The starting design was a 126-residue nanobody (VHH) modelled against an antibiotic biosynthesis monooxygenase from a Chloroflexota bacterium. All structures here, and all gains, losses and ties in binding, were computed rather than measured.

Target sequence: MYAQVSSITLQPGKVDEWLAITRDAILPAAQERPGFVSALILVDREKHTGIGISIWETEADVDAVASSGFYQEQVAKVAGCLVGTAERQVLEVAIQVRR

Starting nanobody: QVQLVESGGGLVQAGGSLRLSCAASGNILPIGVVGWYRQTPGSQRELVATILILGGRFAGNTNYVDSVKGRFTISGDNAKNTVYLQMSSLKPEDTAVYYCNLVLDDGRKNIVYVYWGQGTQVTVSS

Co-folded model of the target and the binder:
């Protein structure tokens, strides 16, 4: 499994709007894509930063998220909330523990 | 880097049409999105329409907010690095400042760049 890690800085006062768009538009679209497994959305409300982590079955699945333009389309949905750039990393899920 | 210049706004009667243009200067990266947003005073910017860039070209993949489907069309001209928003059957509630937005993927640095234009006013009178 492979993780996409998306890191952003948000305008002050835009955290809840970012979360709403992510819940209502971005995550539903991501769930329709081949190989989607799960997601975590992390926020630091004091620093106004967000991290989206999505888990994908294969490296090909997660690479297609960016190479198809899908990732950039999701960034566009929240562009009005952002300050500066968005950063994207792809990492192998080496260890995962669930209860 | 990239600069975006909107044009084509103005005053129009309800039921009328306008075409907005967004000219991009600078290097377009191989993957990205051009979007039109609109904003009224006291409100947040609303995404209106998007067109995908793949292989450094407008790819024809488009999306629209429900309130403009069937009335607005987004398109791109690769030769001019320009995106258009054709607005038809305009309503007073379409009155807003319209902003062009560009999301570009560098690919090499894991960085996605976001650019905004200055905005163009559209006013639809009843």
């Amino acid at each position: 499994m492979y993780a996409q890690v998306s890191s952003i800085t948000l305008q002050p006062g835009k955290v809840d709007e970012w979360l709403a768009i992510t819940r209502d538009a971005i995550l539903p679209a991501a769930q329709e894509r081949p190989g989607f497994v799960s997601a975590l959305i992390l926020v630091d409300r004091e620093k106004h930063t967000g991290i989206g982590i999505s888990i994908w079955e294969t490296e090909a699945d997660v690479d297609a998220v960016a190479s198809s333009g899908f990732y950039q389309e999701q960034v566009a949905k929240v562009a009005g909330c952002l300050v500066g750039t968005a950063e994207r990393q792809v990492l192998e899920v080496a260890i995962q523990v669930r209860r | 880097q990239v600069q975006l210049v909107e044009s084509g706004g103005g005053l129009v009667q309800a039921g009328g049409s306008l075409r907005l243009s967004c000219a991009a200067s600078g290097n377009i990266l191989p993957i990205g999105v051009v979007g039109w947003y609109r904003q009224t005073p006291g409100s947040q910017r609303e995404l209106v329409a998007t067109i995908l860039i793949l292989g450094g070209r407008f790819a024809g993949n488009t999306n629209y907010v429900d309130s403009v489907k069937g009335r607005f069309t987004i398109s791109g001209d690769n030769a001019k690095n320009t995106v258009y928003l054709q607005m038809s059957s305009l309503k007073p509630e379409d009155t807003a400042v319209y902003y062009c937005n560009l999301v570009l993927d560098d690919g090499r640095k894991n960085i996605v760049y976001v650019y905004w234009g200055q905005g163009t006013q559209v006013t639809v009178s009843s």

Residues are numbered sequentially along each chain, not by an antibody scheme. The nanobody sat across a mostly helical stretch of the target, from S67 to G80, and a neighbouring strand. Binder residues I31 and V33 in CDR1, L52 in CDR2 and V103 in CDR3 lay against the helical stretch, joined by Y37, L47 and W116 from the framework. Further along CDR3, N110 and V112 made backbone hydrogen bonds with the target's strand at R88 and A86, respectively. Each candidate was one change to the template, meaning the best design so far, which was initially this one.

## V114H

V114H: a much worse binder in the prediction. In CDR3, V114 had lightly brushed target V75, A79, L82 and G84. Histidine settled against L82, and binder D105 gained a salt bridge to target R88. The new contacts probably could not offset the cost of placing a larger, polar ring in a nonpolar patch.

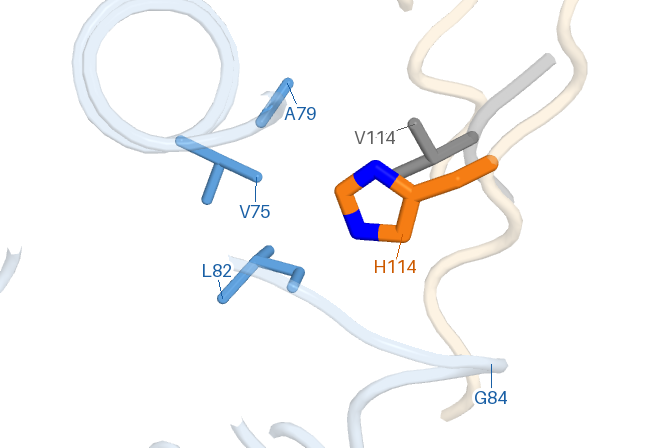
V114H beside target V75, A79, L82 and G84, with the old side chain gray, the new one orange and target residues blue. Dashes in these pictures mark polar contacts in a single prediction; a bond that most other predictions lack is treated as absent in the text.

## I31Y

Against the target, I31Y made for a far weaker predicted binder. The CDR1 isoleucine had rested on both target S67 and Q72, whereas tyrosine kept only S67. Binder L47 also lost target K77, suggesting that the bulky ring disturbed how the nanobody sat.

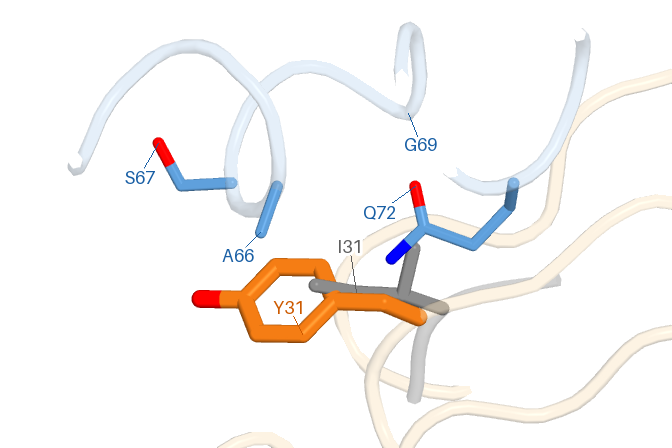
I31Y with target A66, S67, G69 and Q72.

## L52P

With L52P present, the binder's modelled hold on the target loosened sharply. The CDR2 leucine had lain against target G69 and E73. Proline made no lasting contact, and binder V33 lost target A76. Proline has less reach and constrains the backbone, and either property could have contributed.

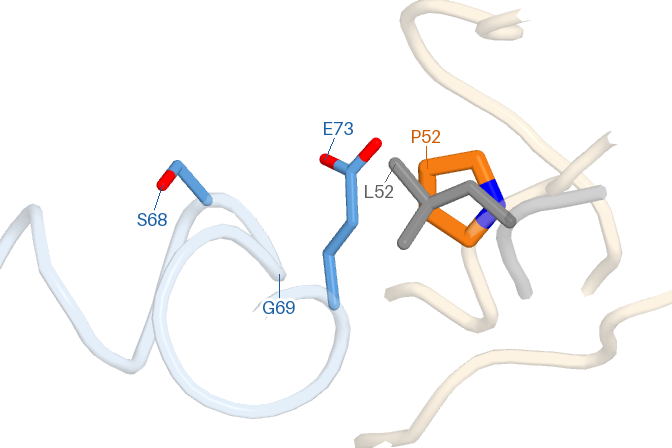
L52P with target S68, G69 and E73.

## L52I

Following L52I, the target was predicted to be bound less well than by the template. Isoleucine kept target E73 but lost G69, while binder L47 and W116 lost target K77 and G80, respectively. Isoleucine is the same size as leucine but branches nearer the backbone, so shape appeared to matter here.

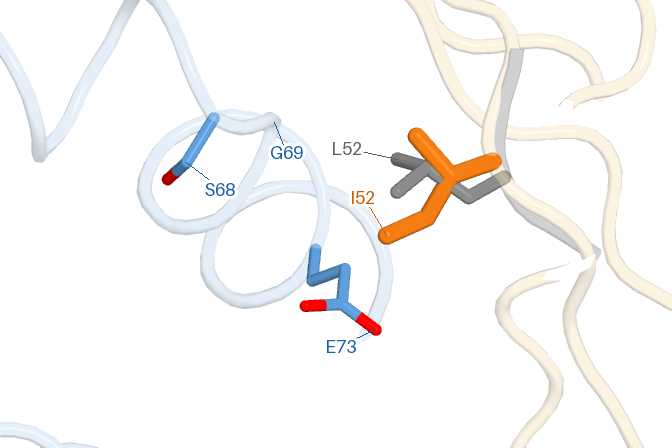
L52I with target S68, G69 and E73.

## N101D

The next change was N101D, which lowered the computed affinity relative to the template. At this CDR3 position, both residues only grazed target A79. Binder K109 gained contacts with target A66 and S67 and a backbone hydrogen bond to R88, so the contacts did not explain the loss. A charge in a partly sheltered spot was one possible cause.

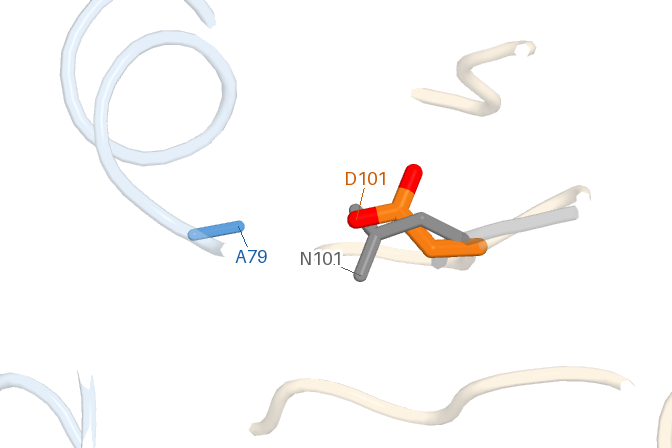
N101D with target A79.

## D105E

D105E: weaker predicted binding. In CDR3, D105 had leaned on target Q72 and hydrogen-bonded to it. The longer glutamate kept that bond but lay against target R88, forming a salt bridge. Binder V33, L47 and W116 meanwhile lost target A76, K77 and G80, respectively, so the new charge pair may have come at the expense of fit along the helix.

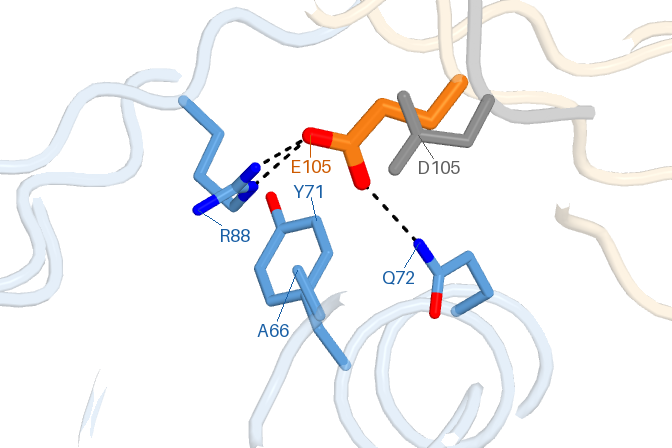
D105E with target A66, Y71, Q72 and R88.

## L54A

Against this target, L54A gave a poorer binder in the model. The CDR2 leucine had only skimmed target S67, S68 and G69. Alanine had no stable contact, and binder L52 lost target E73. L54 may therefore have helped to position L52.

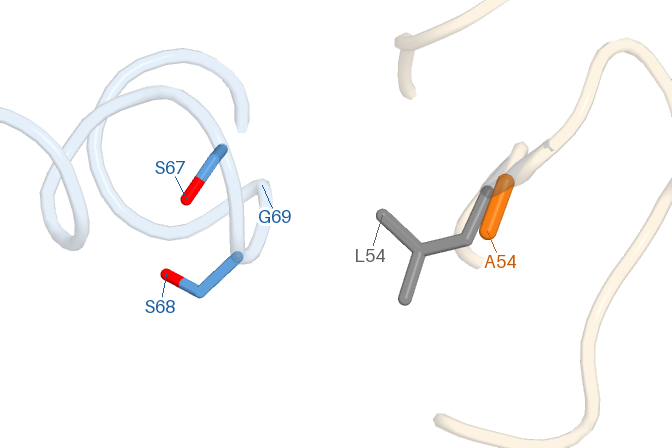
L54A with target S67, S68 and G69.

## L52F

Once L52F was in place, the predicted grip on the target slackened greatly. Phenylalanine kept leucine's contacts with target G69 and E73 and added S68, but binder V33 lost target A76. Taken with the proline and isoleucine results, this suggested a site fitted to leucine's particular size and shape.

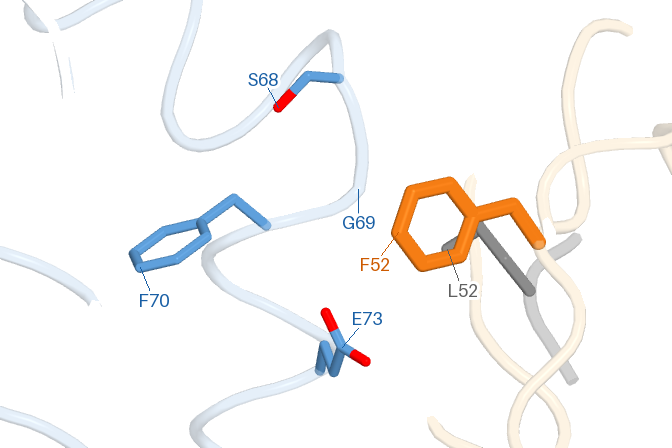
L52F with target S68, G69, F70 and E73.

## I31F

After I31F, the target was expected to be bound far less well than by the template. Like tyrosine, phenylalanine retained target S67 and lost Q72. Since both aromatics fared badly, the ring was a likelier problem than tyrosine's hydroxyl.

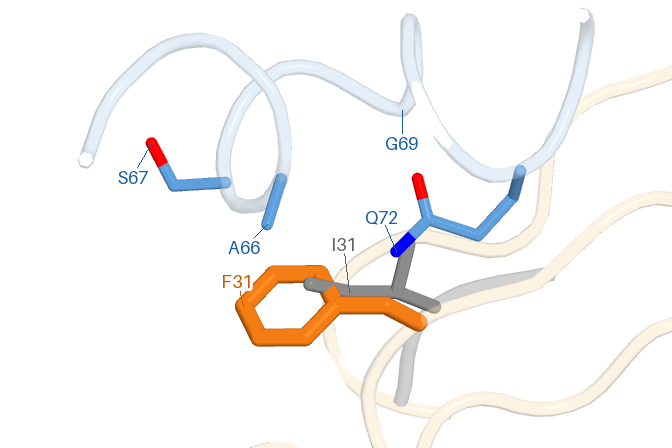
I31F with target A66, S67, G69 and Q72.

## I31L

In the case of I31L, predicted affinity fell below the template's. Leucine kept target Q72 and lost S67, the reverse of the aromatics. It cost less than they did, but isoleucine's branching seemed better suited to spanning both residues.

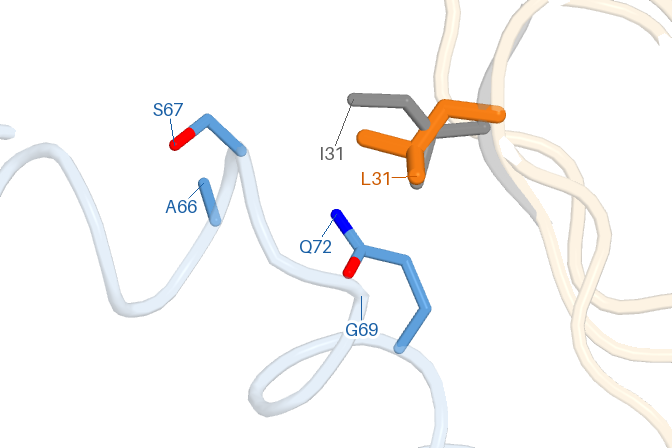
I31L with target A66, S67, G69 and Q72.

## I111Q

I111Q: a worse binder, as computed. In CDR3, I111 had pressed against target T85, while glutamine made only glancing contact with T85, A86 and E87. A beta-branched, nonpolar residue probably suited both the threonine's methyl group and the extended backbone of this segment.

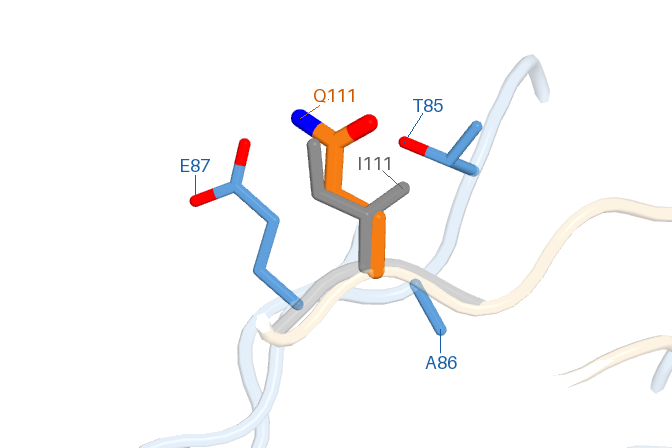
I111Q with target T85, A86 and E87.

## G32D

G32D made for a weaker modelled binder against the target. Neither residue at this CDR1 position touched the target consistently, so the contacts offered no explanation. The loop may have needed glycine's small size or backbone freedom.

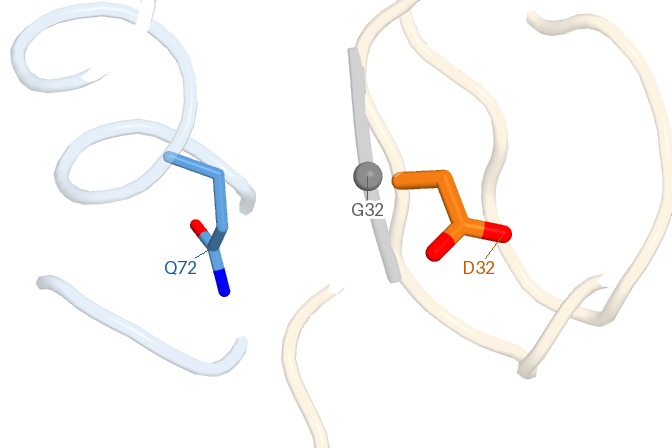
G32D with target Q72.

## I31S

With I31S, the binder's hold was predicted to loosen greatly. Serine hydrogen-bonded to target Q72 but gave up isoleucine's close fit against S67 and Q72, and binder V33 lost target A76. The polar bond apparently could not replace a well-shaped nonpolar side chain.

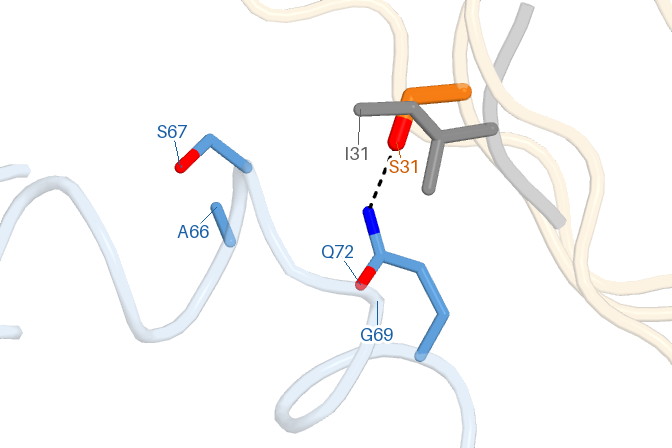
I31S with target A66, S67, G69 and Q72.

## V103E

Following V103E, modelled binding was far worse than the template's. This CDR3 valine had nestled among target Q72, V75 and A76. The candidate could not be placed reliably on the target, leaving its contacts unknown. Burying a carboxylate on that largely nonpolar surface would probably be costly.

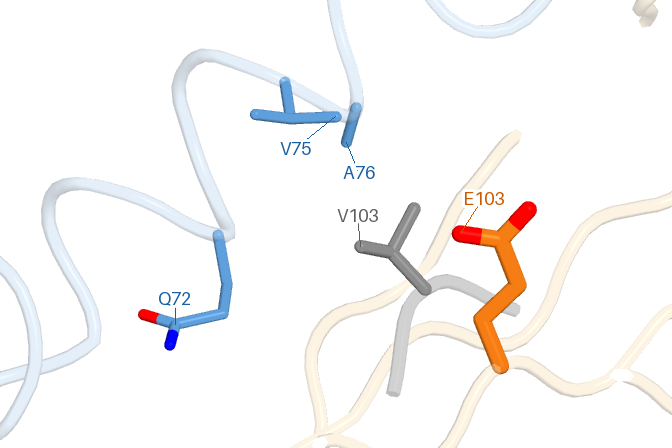
V103E with target Q72, V75 and A76.

## Y113N

Next came Y113N, which left predicted affinity about level with the template's. The CDR3 tyrosine had rested on target T85, which asparagine scarcely reached. The ring therefore seemed to contribute little, unlike neighbouring binder I111, which met the same threonine. The change was not kept.

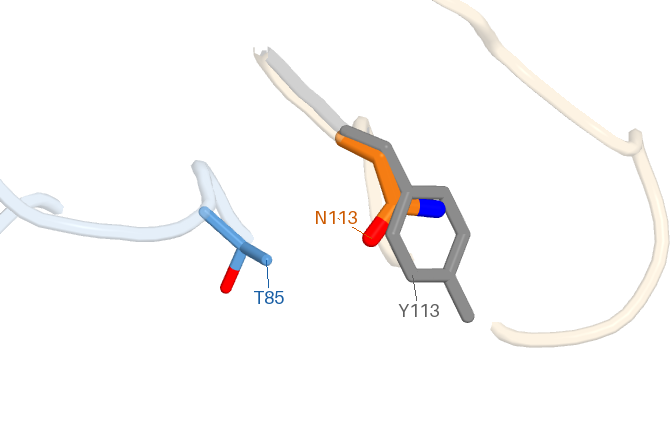
Y113N with target T85.

## G107L

G107L: a better predicted binder, and the new template. The CDR3 glycine had made no persistent contact. Leucine lightly touched target A66, Q72 and R88, and binder D105 gained a salt bridge to R88. Unlike in D105E, that bridge came with no contacts lost along the helix. Leucine may have filled spare room and steadied the loop.

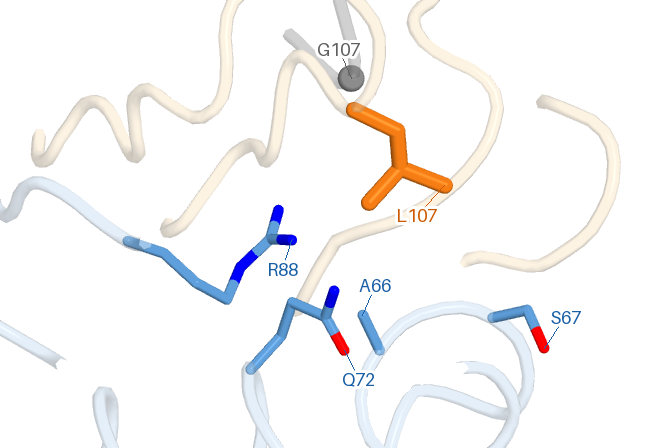
G107L with target A66, S67, Q72 and R88.

## N110G

Against the target, adding N110G to the L107 template made for a better predicted binder, and both changes were carried forward. Glycine kept the backbone hydrogen bond with target R88 but shed asparagine's additional hydrogen bond and side-chain contact there. Binder L107 now sat firmly against target A66, although binder V33 lost target A76. Removing the side chain may have let CDR3 seat its leucine better.

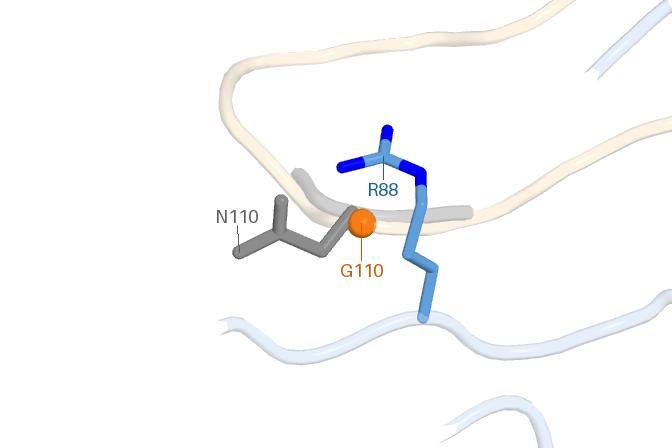
N110G with target R88.

## G110D

With G110D present, the computed hold on the target loosened, and the template kept its glycine. Aspartate preserved the backbone bond to target R88 and added side-chain contact and a salt bridge with it, but binder L107 lost target A66. Both asparagine and aspartate thus engaged R88 more than glycine did yet fared worse, consistent with loop fit mattering more than that engagement.

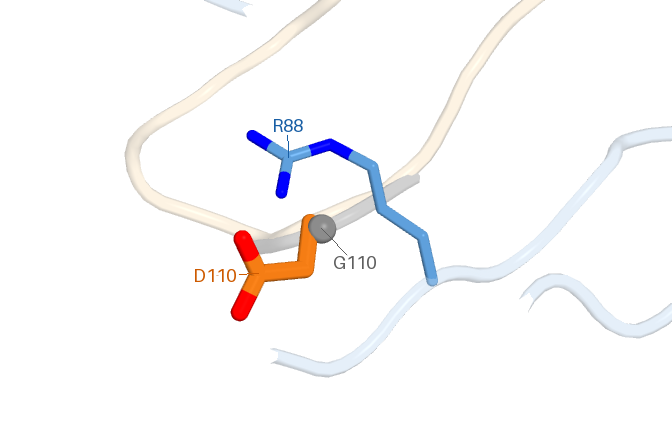
G110D with target R88.

## The final design and what the target wants

The best design was the starting nanobody with G107L and N110G. It was predicted to bind better than the start, with a confidently modelled interface.

Final nanobody: QVQLVESGGGLVQAGGSLRLSCAASGNILPIGVVGWYRQTPGSQRELVATILILGGRFAGNTNYVDSVKGRFTISGDNAKNTVYLQMSSLKPEDTAVYYCNLVLDDLRKGIVYVYWGQGTQVTVSS

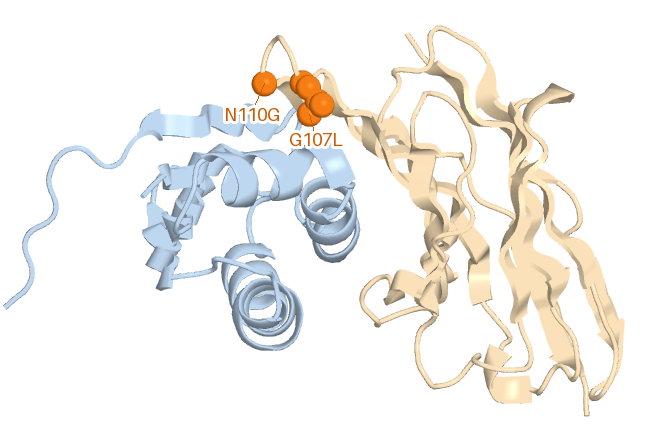
The whole final complex, with the target pale blue, the binder pale orange and the changes G107L and N110G as orange spheres.

The predictions favored closely fitted aliphatic side chains on the target's helical stretch: binder I31 across target S67 and Q72, binder L52 on target G69 and E73, and binder V103 among target Q72, V75 and A76. They also favored keeping the binder's G32, L54, N101 and V114, despite little or no direct contact. The framework contacts were never changed directly, so their importance remained untested.

Along the target's strand, the preferred design kept backbone hydrogen bonds from binder G110 and V112 and a branched nonpolar residue at 111, while the ring at 113 appeared dispensable. Nearby, the predictions favored aspartate at binder position 105 to link target Q72 and R88, leucine at 107 to reach target A66, and glycine at 110.

They disfavored aromatic rings, smaller residues and even leucine–isoleucine swaps at binder positions 31 and 52, histidine at 114, and new negative charges at 32, 101, 103 and 110. An added hydrogen bond or salt bridge did not improve predicted binding in any candidate that gave up existing packing along the way.